Mutating a minibinder against tRNA pseudouridine synthase B

The target, tRNA pseudouridine synthase B from Veillonellaceae: MDGIINVLKPSGMTSFDVIAKLRKIYGQKKIGHGGTLDPMAAGVLPVFLGKATRIIEYASIDKKTYEAEFIMNIETDTEDMTGKVISTSNEKPSDEAWYSALNRFKGKIMQVPSQYSAIQINGERAYKTARKGQKVNIPAREVNIEKLEIRSIEYPYIRISVTCSAGTYIRALGRDLGKSVKCPLTMSFLLRTKMGPFDIENAVTLEEINENPYDCVQKELGDFVSHLPRIKLDESNGKGFLQGKRILQKMNDCEIIAVYGEEGTLLGIAEMKKGVLHPRKVLQEV

The starting binder, 66 residues long: MSERARELMRRLIKAVREDDWLKLIDDMWELKYVDYMVYLVIAAYLNKHGDDDPEAFAKFVNGLLQ

Structure prediction before any mutation:
């Protein structure tokens, strides 16, 4: 089976749990996903089957949108509600205080990832340190917050919508927002509603996939690279491209270009360099 | 870490070396209930790197075993 599935990952499963289940359903090893979701998070997890795994890095999946909920006045060791409560307080900032503070986190900001997130970044070292109960020292990283909106403030809960770049840690964003108004925030809910072209409205559950595995697979891969510049090759040049041949084309240089056949089928990904189309990924056999 | 977890971790290494991805899945599922923190670390590795390089996987898991 080759193609892409817009999977709705349930809360409580790891991204590996999803891949493992799909490997059993499709009876194949070649399955990957477009970006990890933490166990407590739910939402969009794009899954690539077989040959489609070759285009993961070119699919427009770097930009993500989340709905997050935080509870006021609780701190935990994990910065989410799966952790141990370490302190409580009774602060009640005005709605205006929350809206004003939110603006400081729009755009390019520096973020220190949570200790829980560090296990995924630093693997073996972070595991050994955390197992001993010691705090891992993690450097701040630059992230980009493209959109940041309060959905509701209903004491003790605040819900926000975040559109951000890869590497953004939503629990750390909540921690830092709460710090700026002197009212601790702990993440109680996280839902990824969009990842590039993949929207939660079109996501399928693992139960739906298990019942109708072939019906859930999107085979038209061109839809997922439609943001790239495109070129349409004639039949002869299309055959040459599928064989990995360089193709002469009068076109400006372009680092990444989506290559289509005359019938509109995505043939692969290439680079245009000095009038020559260089295949990078070929989706059809030679 | 328990002896059962260590046994499962050694079985994971063997499963990846033998390209027995069904056994890998079953042993990972059991490890999840035996030692959840170790499970999360190994699952994170598999999400990032996959299971196509048995010796890289073995090196990583042996580093956890001490």

The site centers on a target helix carrying S15, F16, D17, A20, K21, R23 and K24. Around it lie loop residues G12, T14, G27 to K29, T36 and P39, strand residue H33, and another helix bearing Q120 and I121. The binder meets this surface mainly with its second and third helices.

All structures and binding effects here are computed, not measured. Each round mutates the template, meaning the best binder so far, and is compared with it.

Round 1 makes V38I and L64K. Binder V38, in helix 3, rests against target Y127, and L64, in helix 4, against target E124 and Y127. Judged against the template, the pair confers diminished predicted binding. The variant cannot be placed reliably, so its contacts are unknown. A charged lysine may be a poor substitute for leucine beside an aromatic ring, but the two effects cannot be separated.

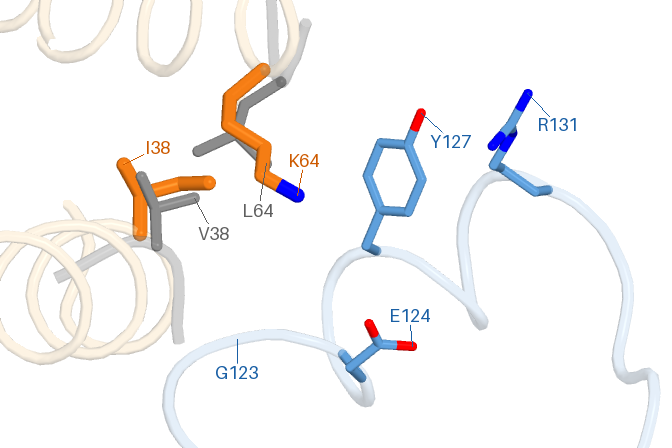
L64K and V38I near target G123, E124, Y127 and R131, with old side chains gray, new ones orange and target residues blue. Here and below, any dashes link polar atoms that lie close in one sampled model; a bond that most other predictions lack is treated as absent in the text.

Round 2 makes Y36I and F60N. Binder Y36, in helix 3, grazes target P39, and F60, in helix 4, grazes target E124. The computed result is weaker binding, with no dependable placement. Such faint contacts explain little, though the rings may support the binder's own fold.

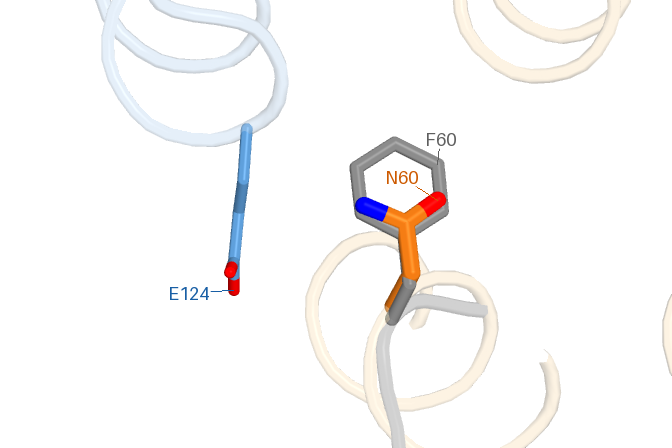
F60N near target E124, with the variant overlaid on the template's pose.

Round 3 makes K48E in helix 3, where the lysine has no lasting contact with the target. Predicted affinity goes sharply up, and this becomes the template. The glutamate finds no stable partner either, although binder N47 now leans against target H33. Shedding a positive charge plausibly eases the approach to a surface rich in lysine and arginine.

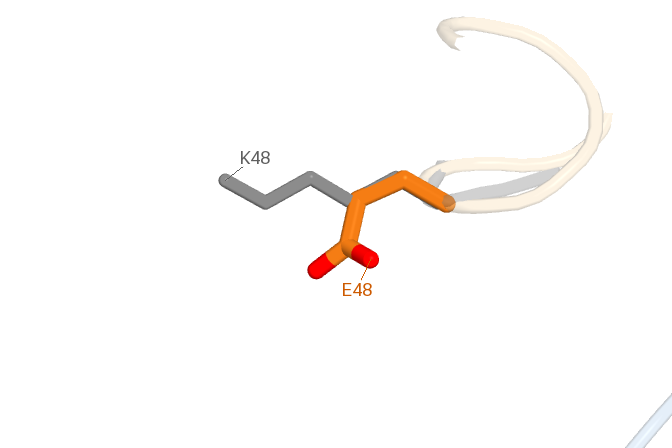
K48E, with no target residue close enough to draw.

Round 4 makes M1Q and K32V. Binder M1, at the chain's start, brushes target Y127 and R131, while K32, in helix 2, forms a salt bridge with target D17. In this model, the pair appears to leave the binder much worse at binding. No trustworthy pose emerges. Valine cannot pair with aspartate and is a poor helix former, which makes K32V the likelier cause.

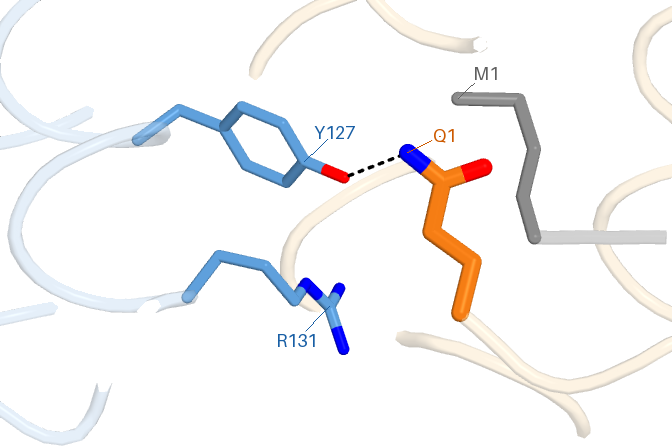
M1Q near target Y127 and R131.

Round 5 makes D52Y in the loop after helix 3, where the aspartate forms salt bridges with target K29 and K30. The model expects binding to fall. Tyrosine lies against both lysines but cannot balance their charge. Binder N47 also loses its hold on target F16, and binder D51 its salt bridge with target R23. This basic patch seems to prefer an acid to a ring.

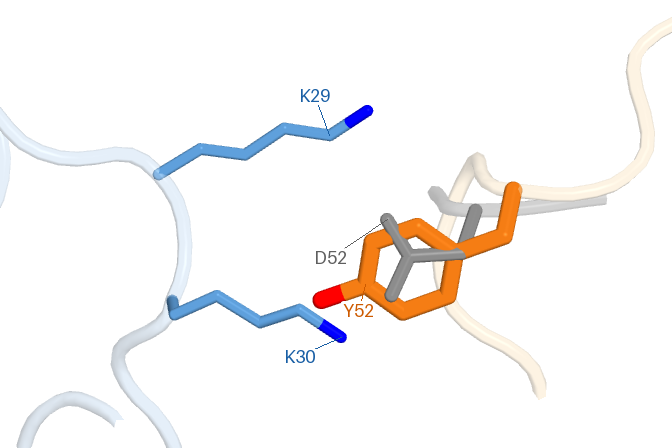
D52Y beside target K29 and K30.

Round 6 makes W21Q and V38I. Binder W21, in helix 2, spreads over target R23, G27, Q28 and K29, and V38 touches target Y127. Against the template, predicted binding is greatly diminished. Glutamine hydrogen-bonds to R23 and touches K29 but leaves G27 and Q28 uncovered, and the salt bridge from binder D26 to target K24 disappears. I38 keeps the Y127 contact, so the loss of tryptophan's broad face is the more probable cause, although V38I is not tested alone.

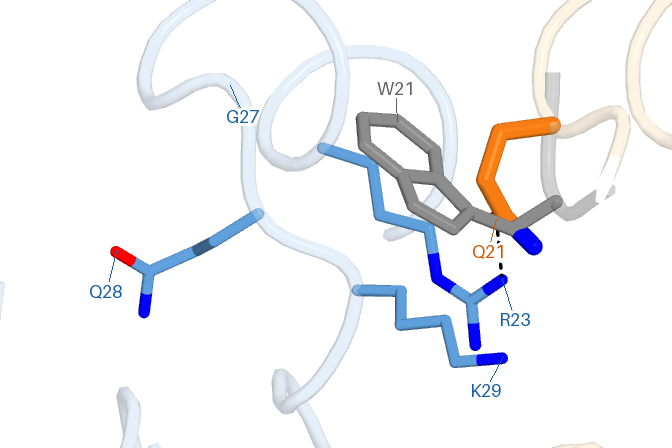
W21Q against target R23, G27, Q28 and K29.

Round 7 makes M37E and V41A in helix 3. Both original residues contact target I119 and Y127, and V41 also reaches target G123. The computation gives tighter binding, and both mutations enter the template. E37 only skims Y127, while A41 still sits against it. Reduced contact does not explain a gain; the added negative charge or alanine's preference for helices might.

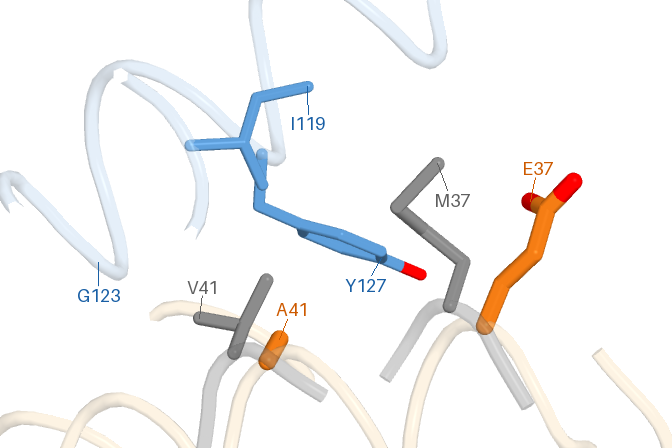
V41A and M37E near target I119, G123 and Y127.

Round 8 makes Y33K and N47D. Binder Y33, in helix 2, has no regular partner on the target. N47, in helix 3, touches target S15, F16 and H33, hydrogen-bonding to H33 and the F16 backbone. Predicted affinity goes up, and both are carried forward. D47 gives up S15 and F16 but hydrogen-bonds to target H33 and T36, whose side chains can donate to a carboxylate. Binder K33 stays free, while binder W29 gains contacts with target D17, A20 and K21. Either mutation could be responsible.

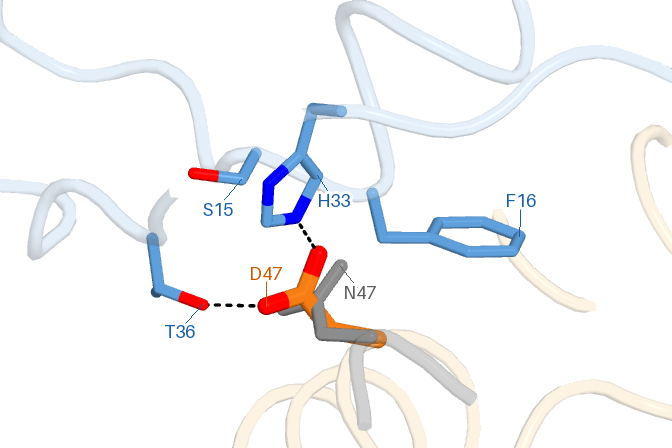
N47D among target S15, F16, H33 and T36.

Round 9 makes Y39P and E48Q in helix 3. Binder Y39 lies against target T14 and hydrogen-bonds to it and to target D17; E48 lightly touches target Q120 and I121. The modelled binder appears far worse at binding. Q48 settles against I121, but P39 holds nothing. Binder M28 leaves target F16, and W29 leaves target D17 and A20. Proline lacks tyrosine's hydroxyl and can distort a helix, so it is the main suspect.

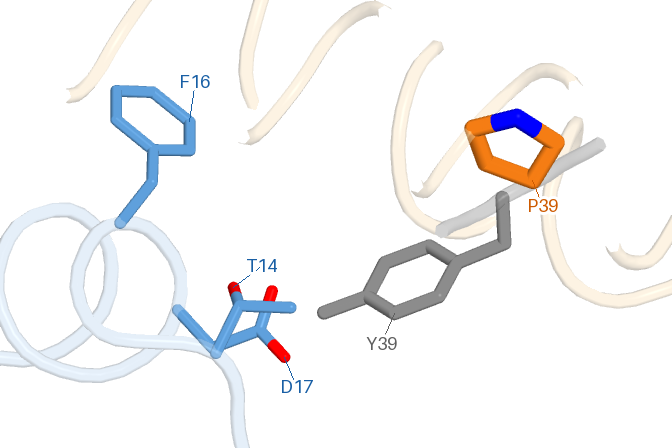
Y39P near target T14, F16 and D17.

Round 10 makes I25L and Y36W. Binder I25, in helix 2, nestles against target A20, R23 and K24, and Y36 grazes target G12 and P39. The model expects binding to fall steeply. L25 keeps those partners and adds target F16, while W36 presses on P39. However, binder L22 loses target K24, and W29 again loses D17 and A20. The new shapes may push helix 2 out of position, so local gains can come at a cost elsewhere.

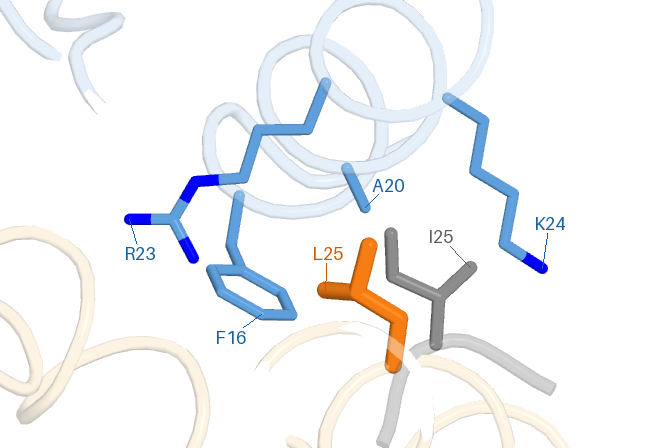
I25L against target F16, A20, R23 and K24.

Round 11 makes W29L and K32Y in helix 2. Binder W29 hydrogen-bonds to target D17 and covers target A20, K21 and K24, while K32 pairs with D17. Relative to the template, they confer much poorer predicted binding. L29 only brushes K24, and Y32 only brushes target G12 and D17. Leucine has no ring NH to donate and tyrosine no positive charge, so the combined loss of bonds to D17 is a likely reason.

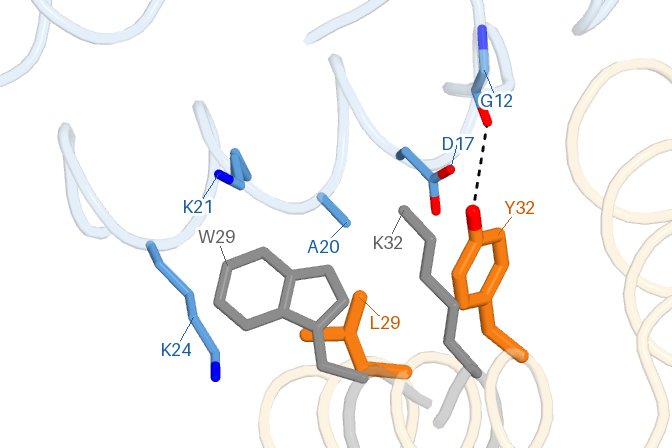
W29L and K32Y near target G12, D17, A20, K21 and K24.

Round 12 makes Y39A and E48R. Binder Y39 bonds to target T14 and D17, and E48 skims target Q120 and I121. Computed binding is far weaker. R48 lies along Q120 and hydrogen-bonds to its backbone, but A39 reaches nothing, and M28 and W29 lose the same contacts as in round 9. Alanine suits helices, which suggests that the missing tyrosine matters in both rounds. Restoring a positive charge at 48 may add to the cost.

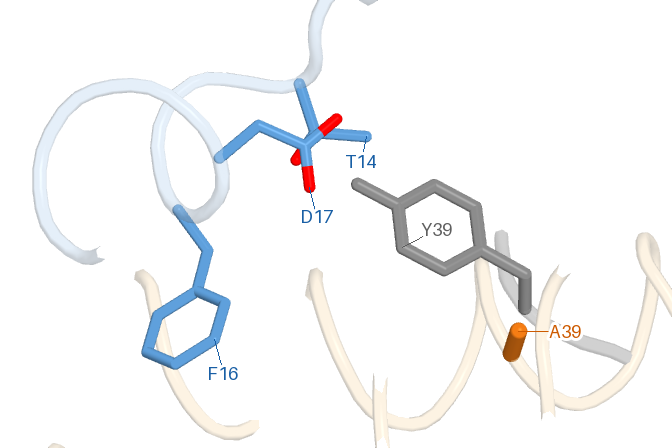
Y39A near target T14, F16 and D17.

Round 13 makes W21N and Y39L. Binder W21 covers target R23 and G27 to K29, and Y39 bonds to target T14 and D17. Predicted affinity drops sharply, and the complex cannot be modelled with confidence. Asparagine lacks tryptophan's surface and leucine lacks tyrosine's hydroxyl, so the binder probably loses its grip at both ends of the target helix.

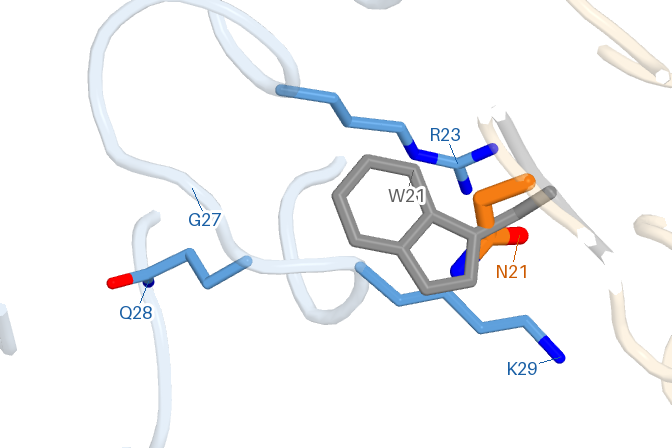
W21N near target R23, G27, Q28 and K29, with the variant overlaid on the template's pose.

Round 14 makes L22H in helix 2, where the leucine rests against target K24. In this model, the binder appears about as good at binding as before, and the template stands. Histidine makes no lasting contact, which suggests that the leucine's touch on K24 contributes little.

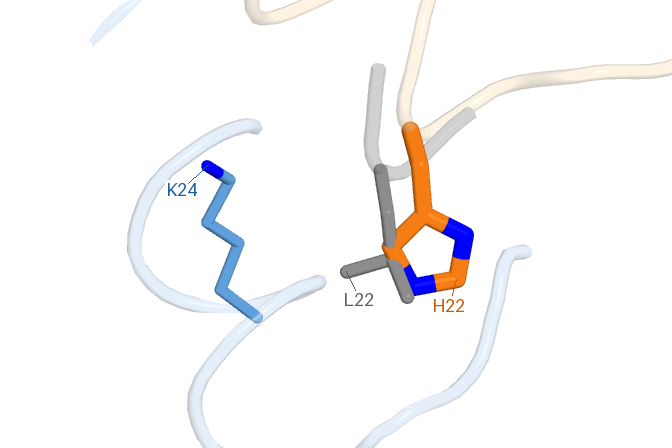
L22H near target K24.

Round 15 makes E48N, replacing the glutamate that skims target Q120 and I121. The model expects binding to hold roughly steady, and E48 stays. Asparagine just brushes target T36 and Q120. Since a neutral residue serves about as well, the gain in round 3 probably owes more to removing lysine than to adding an acid.

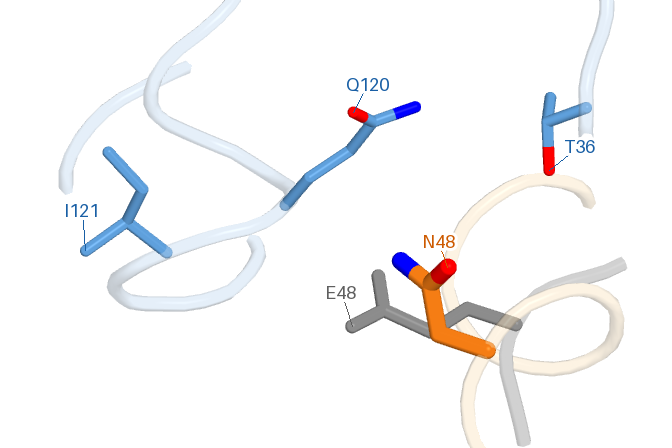
E48N near target T36, Q120 and I121.

Round 16 makes I25N and D47A. Binder I25 fits against target A20, R23 and K24, and D47 hydrogen-bonds to target H33 and T36. The computed outcome is much weaker binding. N25 hydrogen-bonds to the A20 backbone but lets go of R23 and K24, and A47 has only a backbone bond to H33. Binder L22 and W29 lose contacts too. Both the lost nonpolar fit and the lost carboxylate could contribute.

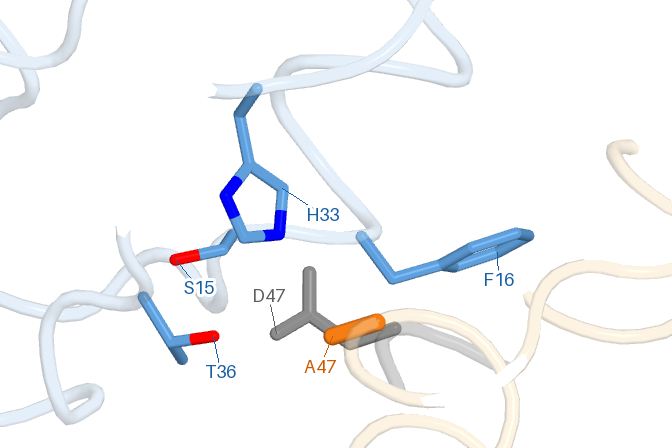
D47A near target S15, F16, H33 and T36.

The best design overall is the template from round 8, carrying Y33K, M37E, V41A, N47D and K48E. It is predicted to bind far better than the start, with a confidently modelled interface.

Its sequence: MSERARELMRRLIKAVREDDWLKLIDDMWELKKVDYEVYLAIAAYLDEHGDDDPEAFAKFVNGLLQ

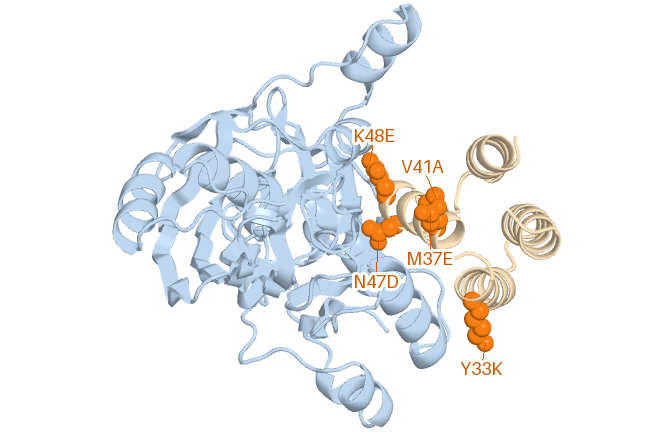
The final complex, with the target pale blue, the binder pale orange and side chains that differ from the start as orange spheres.

The predictions favor a binder that covers the target's helix with nonpolar side chains and meets the polar groups around it. That means a broad tryptophan at binder position 21 over target R23 and G27 to K29, isoleucine at 25 against target A20, R23 and K24, and binder M28, A43 and L46 around target F16. Target D17 is best served by donors and a positive charge, supplied by binder W29, Y39 and K32. Aspartate at binder 47 suits target H33 and T36, while acids at binder 19, 26, 51 and 52 pair with target K24 and K29. Most of these preferences rest on paired mutations or on contacts alone.

The predictions tolerate histidine at binder 22 and asparagine at 48, and the best design does without firm contact to target Y127. They argue against a positive charge at 48, swapping the acid at 52 for a ring, shrinking the aromatic residues at 21, 29 and 39, and adding local contacts that unseat helix 2.